Researcher: A tyrosine on one of the target's helices lies against several nanobody side chains at once. The target is a bacterial DUF3795 domain-containing protein, and both chains are numbered sequentially, with no antibody numbering scheme.

Target: MGGERIVAYCGVVCNKCPAYIATQKNDDNMRRDIAKRWSEMYGSEIKPEYVNCDGCNTESERRIDFTNQCQIRLCGMAKDIPNCAFCDDYPCDKLDEIFKSNPTSKNTLDEIRNR

Starting nanobody: EVQLQASGGGLVQAGGSLRLSCAASGRLAMPHITAWFRQAPGKEREFVTAIMSFGDGTSYTDSVKGRFTISRDNAKNTVYLEMNSLKPEDTAVYYCATQLFLPELGPVRPENALYWGQGTQVTVSS

Predicted starting complex, target first:
């Protein structure tokens, strides 16, 4: 990506997310392809209009629906921090799931903390 | 850490109904999928159905479509599986599991599960 890295509260790099890329390009063909791929992957019908995400640490209404219920995001917003790397309680139990499932997220936050 | 408790299994005659529950000890912090798998004796664990923690996303294996309905109650951290028109072929130990909603993990399958419940036996007699 040519632009600045966008890091979610939990350490996911939004720039690499297909939904984020399709949203930034406003590319409906990409949205349809992603929706088809996710529907096959998760065994459910995901419609192209659902593939909208400007990132979870933004005020945009274009976010994947669960971001409104994500406890990591809600906590980070309440603490007014850029992501969990800036939290005095880092690493906390809320991060256990994402770090176990996606170690890259932990590496990203650890890198940010060590600069 | 979250623990899953699967319950509601039992013995039922063909054509009957059962309701399974998968209760989580706490709320998962991330978007996730709760899935039911089943394992008949001598067979591999197979996908039955899944529900996303958000939106309307549900999926069913072909053999249960129209007979099984998955739902969730977020206030109780519980996922339900209503099983109707049961057949002897549905006899299995049913397991619930959770997987994070991350495209990098790939499809809903046993090796991608974050947490597993203990199995609950469903037996359908003819």
């Amino acid at each position: 990506m040519g632009g600045e890295r966008i890091v979610a509260y939990c350490g996911v790099v939004c720039n690499k997310c297909p939904a984020y890329i399709a949203t930034q390009k406003n590319d409906d063909n990409m949205r349809r392809d992603i929706a088809k791929r996710w529907s096959e992957m998760y065994g459910s019908e995901i419609k192209p209009e659902y593939v909208n995400c400007d990132g979870c640490n933004t005020e945009s209404e274009r976010r994947i629906d669960f971001t409104n219920q994500c406890q990591i995001r809600l906590c980070g917003m309440a603490k007014d921090i850029p992501n969990c790397a800036f939290c005095d309680d880092y690493p906390c139990d809320k991060l256990d799931e994402i770090f176990k499932s996606n170690p890259t997220s932990k590496n990203t936050l650890d890198e940010i903390r060590n600069r | 850490e979250v623990q899953l408790q699967a319950s509601g299994g039992g013995l039922v005659q063909a054509g009957g109904s059962l309701r399974l529950s998968c209760a989580a000890s706490g709320r998962l912090a991330m978007p996730h999928i709760t899935a039911w798998f089943r394992q008949a004796p001598g067979k591999e664990r197979e996908f039955v159905t899944a529900i996303m923690s958000f939106g309307d996303g549900t999926s069913y294996t072909d053999s249960v479509k129209g007979r099984f309905t998955i739902s969730r109650d977020n206030a109780k951290n519980t996922v339900y599986l209503e099983m109707n028109s049961l057949k002897p072929e549905d006899t299995a130990v049913y397991y619930c599991a959770t997987q994070l909603f991350l495209p990098e993990l790939g499809p809903v399958r046993p090796e991608n599960a974050l947490y597993w419940g203990q199995g609950t036996q469903v037996t359908v007699s003819s």

How do they meet?

Modeller: Every structure and effect on binding here comes from prediction, with no experiment behind it. That tyrosine, the target's Tyr42, touches all three binding loops. CDR1 also reaches the target's Phe66, Gln71 and Ile72, while CDR3 spans its Trp38 and the helix carrying Glu97, Ile98 and Ser101.

Researcher: The first candidate changes the nanobody's Leu105 to Phe, in CDR3. What happens?

Modeller: It is predicted to strengthen binding, and becomes the working design. Leucine only grazes the target's Ser101, whereas the broader ring rests against it. The binder's Tyr115 also gains a hydrogen bond to the target's Glu97, so the benefit may be partly indirect.

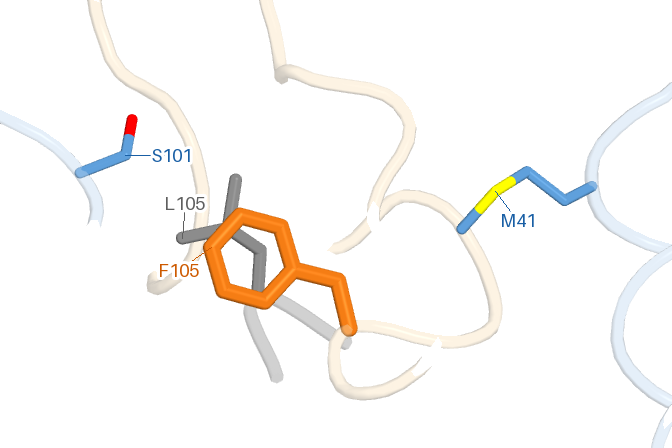
Leu105 to Phe near Met41 and Ser101, with the old side chain gray, the new one orange and target residues blue. Only one of the repeated predictions is pictured each time, with dashes for its possible hydrogen bonds; some don't hold up in repeat predictions, and the text doesn't count them.

Researcher: What about Pro31 to Arg and Ile33 to Lys in CDR1, with Leu100 to Phe in CDR3?

Modeller: That is computed to be strongly unfavorable, with no reliable placement of the nanobody. Pro31 ordinarily sits against the target's Phe66 and Cys70, and Leu100 against its Glu97, Ile98 and Ser101, while Ile33 has no consistent partner. Charge or extra bulk may disrupt these close fits.

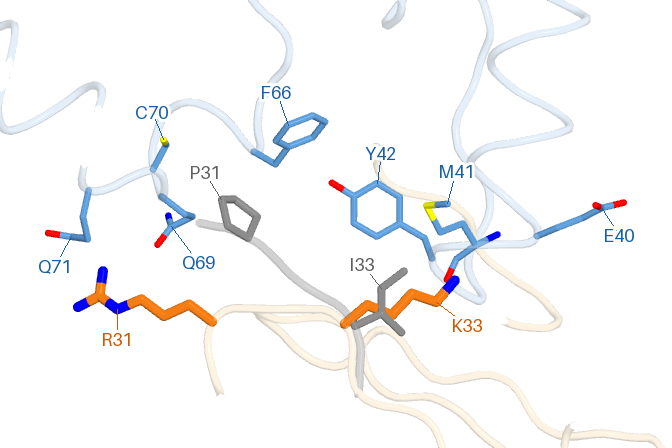
Pro31 to Arg and Ile33 to Lys, laid onto the working design's pose near target Tyr42, Phe66 and Cys70.

Researcher: And Ala29 to Leu in CDR1, with Phe101 to Thr in CDR3?

Modeller: The pair is predicted to weaken binding sharply, leaving the binding mode uncertain. In the working design, Ala29 forms a backbone-to-backbone hydrogen bond with the target's Gln71, and Phe101 lies against the target's Tyr42 and Phe66. Leucine might crowd the former site, or polar threonine might suit the aromatic pair poorly.

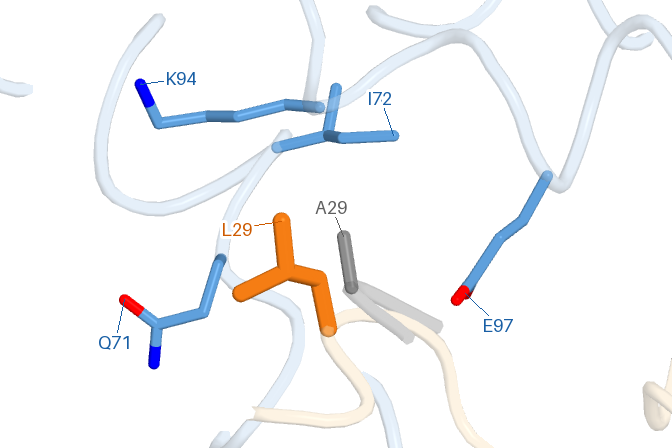
Ala29 to Leu near target Gln71, Ile72, Lys94 and Glu97.

Researcher: Within CDR3, what follows from Pro103 to Arg, Glu104 to His and Gly106 to Leu?

Modeller: They are computed to be highly unfavorable, and no dependable complex emerges. Pro103 normally nestles against the target's Cys17 and Trp38, while Glu104 and Gly106 only skim the surface. Trading that compact ring for a long, charged chain is a plausible cause, though it is not isolated.

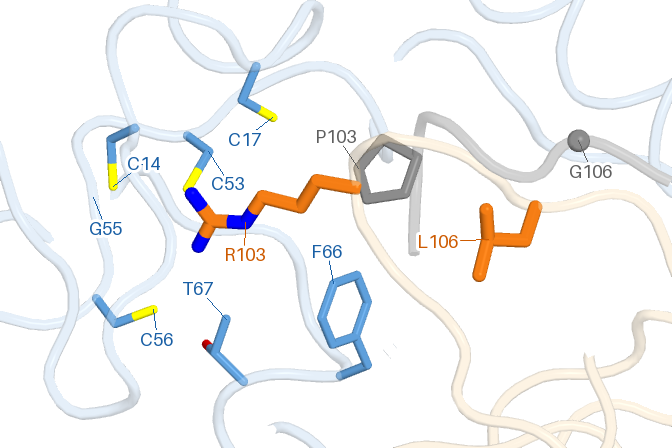
Pro103 to Arg and Gly106 to Leu, with target Cys14, Cys17, Cys53 and Phe66.

Researcher: Take Ala29 to Ser and Met30 to Phe, plus Phe54 to Ala in CDR2.

Modeller: Together they are predicted to weaken binding. Ser29 keeps the backbone bond, and Ala54 still reaches the target's Phe66. However, Met30 touches both Ile72 and Ile98 on the target, while the stiffer Phe30 retains only Ile98. The binder's Tyr115 also loses its hydrogen bond to Glu97. Either loss could contribute.

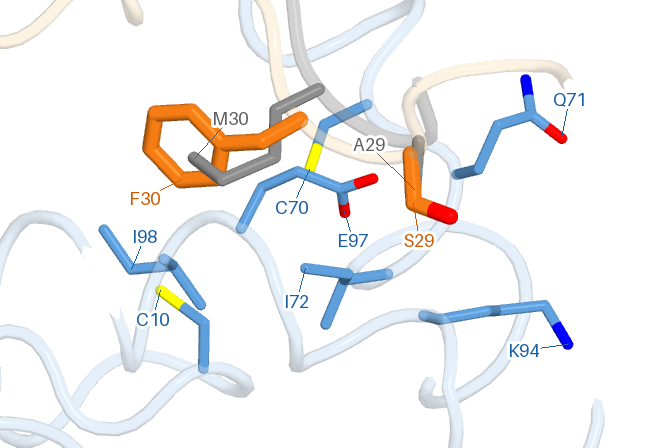
Ala29 to Ser and Met30 to Phe near target Gln71, Ile72 and Ile98.

Researcher: How about Arg27 to Tyr in CDR1, with Leu114 to Phe and Tyr115 to Met in CDR3?

Modeller: The result is computed to be very unfavorable, without a trustworthy pose. Arg27 has little contact to lose, but Leu114 lies along the target's Glu97, Lys100 and Ser101. Methionine also lacks the hydroxyl that Tyr115 can offer Glu97, so a poorer grip on this helix is a reasonable guess.

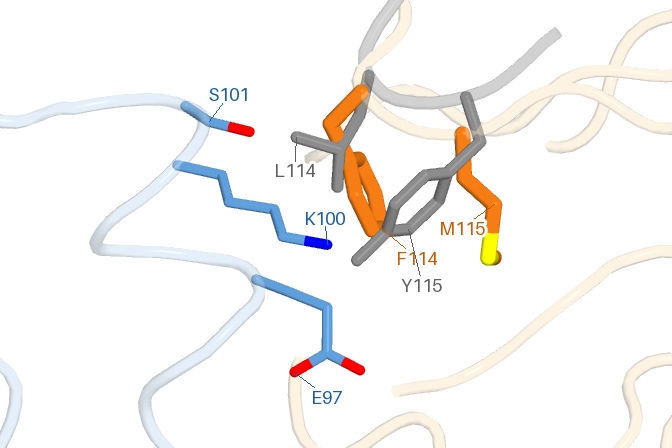
Leu114 to Phe and Tyr115 to Met beside target Glu97, Lys100 and Ser101.

Researcher: What of one substitution in each loop: Leu28 to Ile, Ser59 to Arg and Phe101 to Val?

Modeller: This candidate is predicted to strengthen binding, and all three carry forward. Ile28 stays against the target's Glu97. Ser59 only brushes the target's Gly43, whereas Arg59 reaches Glu40 and hydrogen-bonds to its backbone. Val101 still meets the target's Tyr42 and Phe66, so a ring seems unnecessary there, although the binder's Leu100 slips off Ser101. The credit cannot be divided.

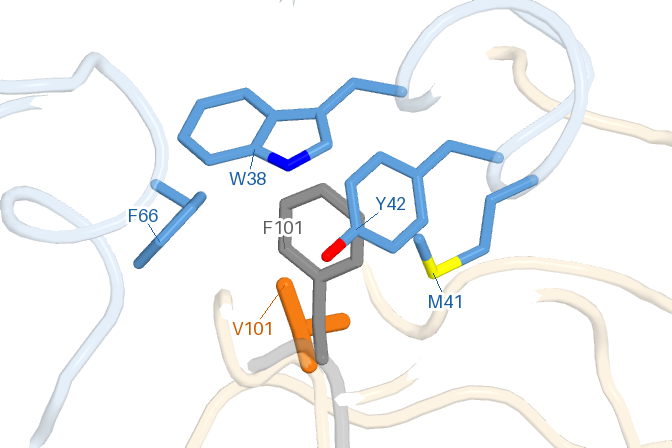
Phe101 to Val among target Trp38, Met41, Tyr42 and Phe66.

Researcher: And Gly106 to Phe alone?

Modeller: It is computed to be about neutral and is not adopted. Glycine lightly touches the target's Arg37 and Met41, and phenylalanine only grazes Met41. A large hydrophobic group probably earns little unless it is buried.

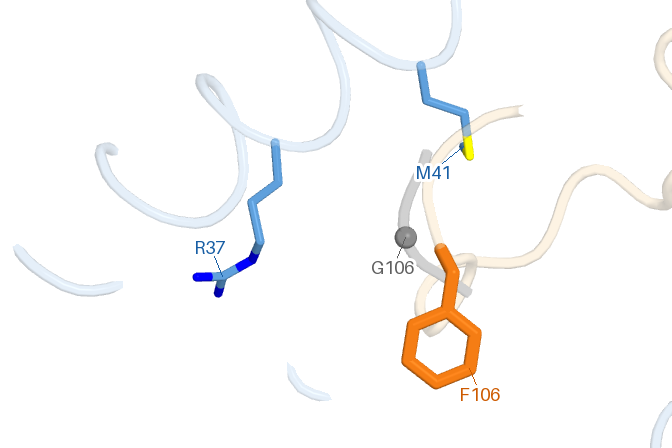
Gly106 to Phe near target Arg37 and Met41.

Researcher: Consider Ala29 to Met, Gly57 to His in CDR2, and Tyr115 to Arg.

Modeller: Those are computed to be unfavorable, despite new contacts. Met29 preserves the backbone bond to the target's Gln71, and His57 adds a hydrogen bond to its Ser44. Arg115 replaces tyrosine's hydrogen bond to Glu97 with a salt bridge, but brings positive charge close to the target's Lys100. That repulsion may offset the attraction.

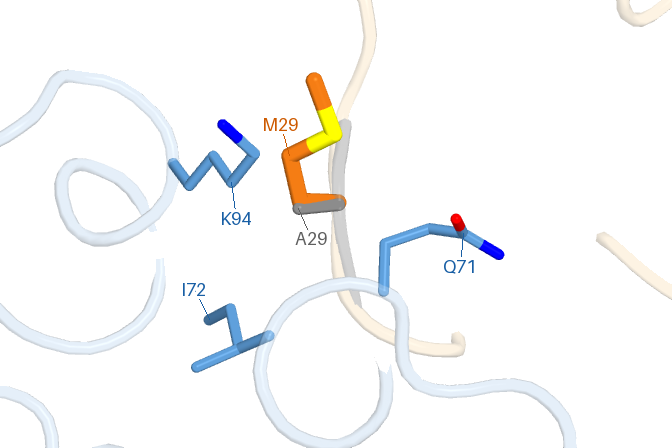
Ala29 to Met beside target Gln71, Ile72 and Lys94.

Researcher: What comes of Met30 to Leu, Gly57 to Arg and Pro103 to Val?

Modeller: The combination is predicted to weaken binding. Leu30 keeps the target's Ile72 and Ile98, and Arg57, like glycine, makes only glancing contact. Val103 holds the target's Cys17 and Trp38 and adds Pro18, but loses proline's backbone hydrogen bond to Arg37. The binder's Leu114 also leaves Ser101. Proline may help by fixing the loop's shape.

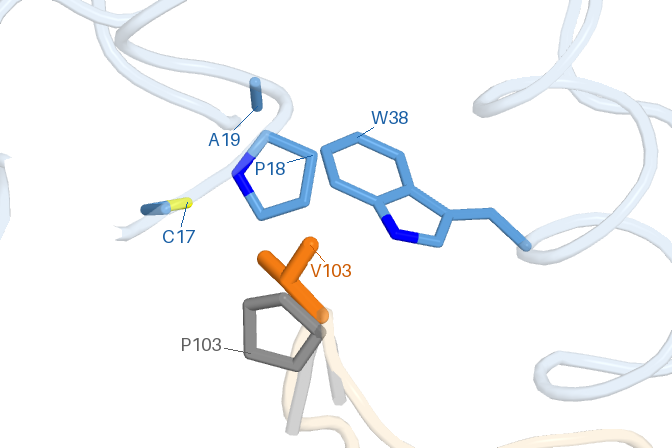
Pro103 to Val near target Cys17, Pro18 and Trp38.

Researcher: And Arg59 to Tyr, Phe105 back to Leu, and Leu114 to Asn?

Modeller: They are predicted to weaken binding greatly, and the nanobody finds no convincing placement. They remove the arginine that bonds to the target's Glu40 and undo the favorable ring beside its Ser101. Small, polar asparagine may also cover the helix around the target's Lys100 less well than leucine.

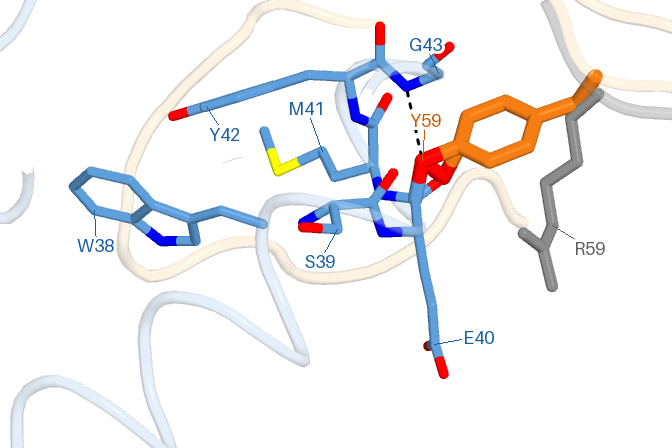
Arg59 to Tyr near target Glu40, Met41, Tyr42 and Gly43.

Researcher: Suppose Phe105 to Leu comes with Pro31 to Glu and Leu100 to Met.

Modeller: That is computed to be severely unfavorable, with the pose unresolved. In the working design, Pro31 fits against the target's Phe66, Gln69 and Cys70, and Leu100 against its Glu97 and Ile98. Leu105 is compatible with the starting complex, so suspicion falls more on the other substitutions, perhaps especially the charge beside Phe66.

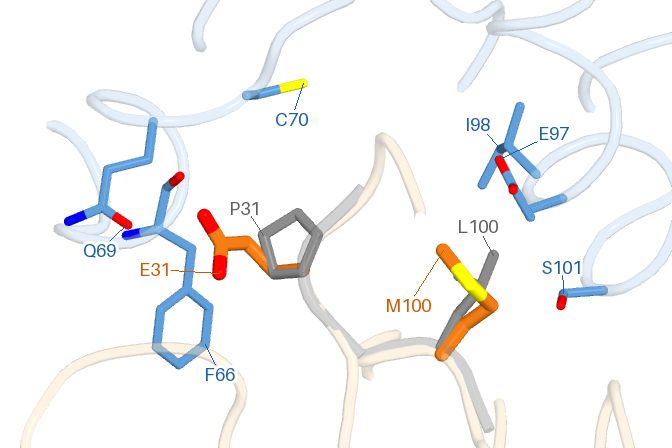
Pro31 to Glu and Leu100 to Met near target Phe66, Cys70, Glu97 and Ile98.

Researcher: What about His32 to Tyr in CDR1, with Pro107 to Gly and Arg109 to Thr in CDR3?

Modeller: They are predicted to strengthen binding, and join the working design. The contacts do not explain it. Positions 32 and 109 have no stable target partner before or after, position 107 just brushes the target's Met41 either way, and the binder's Phe105 loses Ser101. A change in loop shape is one possibility.

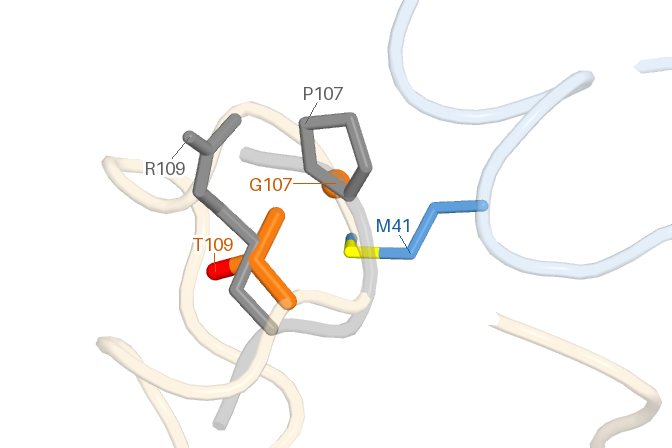
Pro107 to Gly and Arg109 to Thr, with target Met41.

Researcher: How do Arg59 back to Ser and Leu114 to Ile fare?

Modeller: The pair is computed to be favorable, and both are kept. Ser59 gives up the hydrogen bond to the target's Glu40, which suggests that bond is dispensable. Ile114 covers the same Glu97, Lys100 and Ser101 as leucine. Elsewhere, the binder's Pro103 gains a backbone hydrogen bond to the target's Trp38, and its Val108 meets Met41, so CDR3 may be better seated.

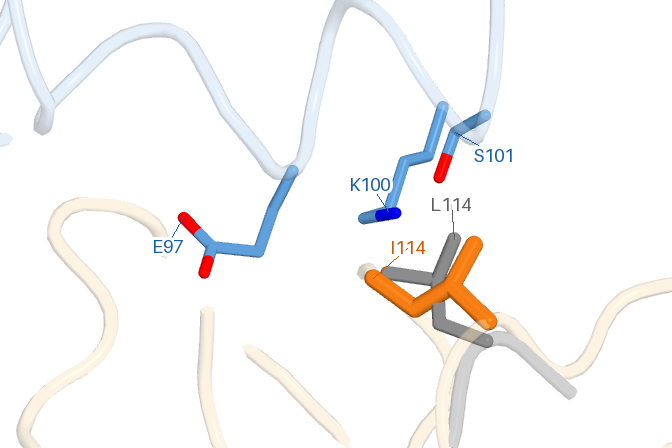
Leu114 to Ile against target Glu97, Lys100 and Ser101.

Researcher: And Ile33 to Leu, Phe54 to Tyr and Leu102 to Ile?

Modeller: Predicted binding is essentially unchanged, so the working design stands. Tyr54 keeps the target's Phe66 and Gln69, and Ile102 keeps its Ile98. Leu33 loses contact with Tyr42 and only skims Met41. The binder's Ser59 gains a hydrogen bond to the Met41 backbone as Pro103 loses its bond to Trp38, so small changes may cancel.

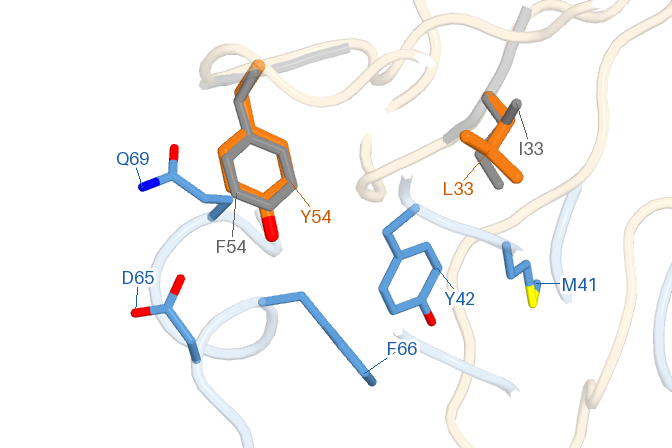
Phe54 to Tyr and Ile33 to Leu near target Met41, Tyr42, Phe66 and Gln69.

Researcher: Which design is best overall?

Modeller: The one carrying Ile28, Tyr32, Val101, Phe105, Gly107, Thr109 and Ile114. It is predicted to bind far more strongly than the start, with a confidently modelled interface.

Final nanobody: EVQLQASGGGLVQAGGSLRLSCAASGRIAMPYITAWFRQAPGKEREFVTAIMSFGDGTSYTDSVKGRFTISRDNAKNTVYLEMNSLKPEDTAVYYCATQLVLPEFGGVTPENAIYWGQGTQVTVSS

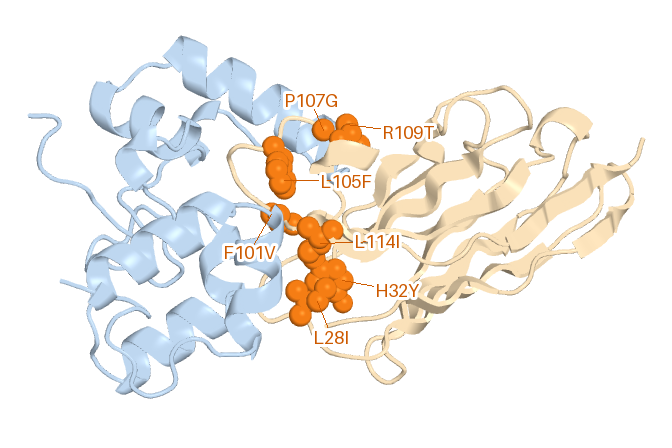
The final complex, with the target pale blue, the binder pale orange and side chains that differ from the start as orange spheres.

Researcher: What does this target want from a binder?

Modeller: The predictions favor a mostly nonpolar surface held by a few hydrogen bonds. The binder's Ile33, Met52, Phe54 and Val101 cover the target's Tyr42 and Phe66. Compact prolines at 31 and 103 fit against Phe66 and Trp38, and Phe105 ends up against Met41. Met30, Leu100 and Leu102 supply aliphatic chains around the target's Ile98, with Ile114 along the same helix. Small Ala29 bonds through its backbone to Gln71, and Tyr115 offers a neutral hydrogen bond to Glu97.

The predictions argue against charge in place of either proline, a polar residue at 101 or 114, and positive charge at 115, near the target's Lys100. These warnings are tentative, since each comes from substitutions made in groups. Extra bulk at 106 brings no computed gain.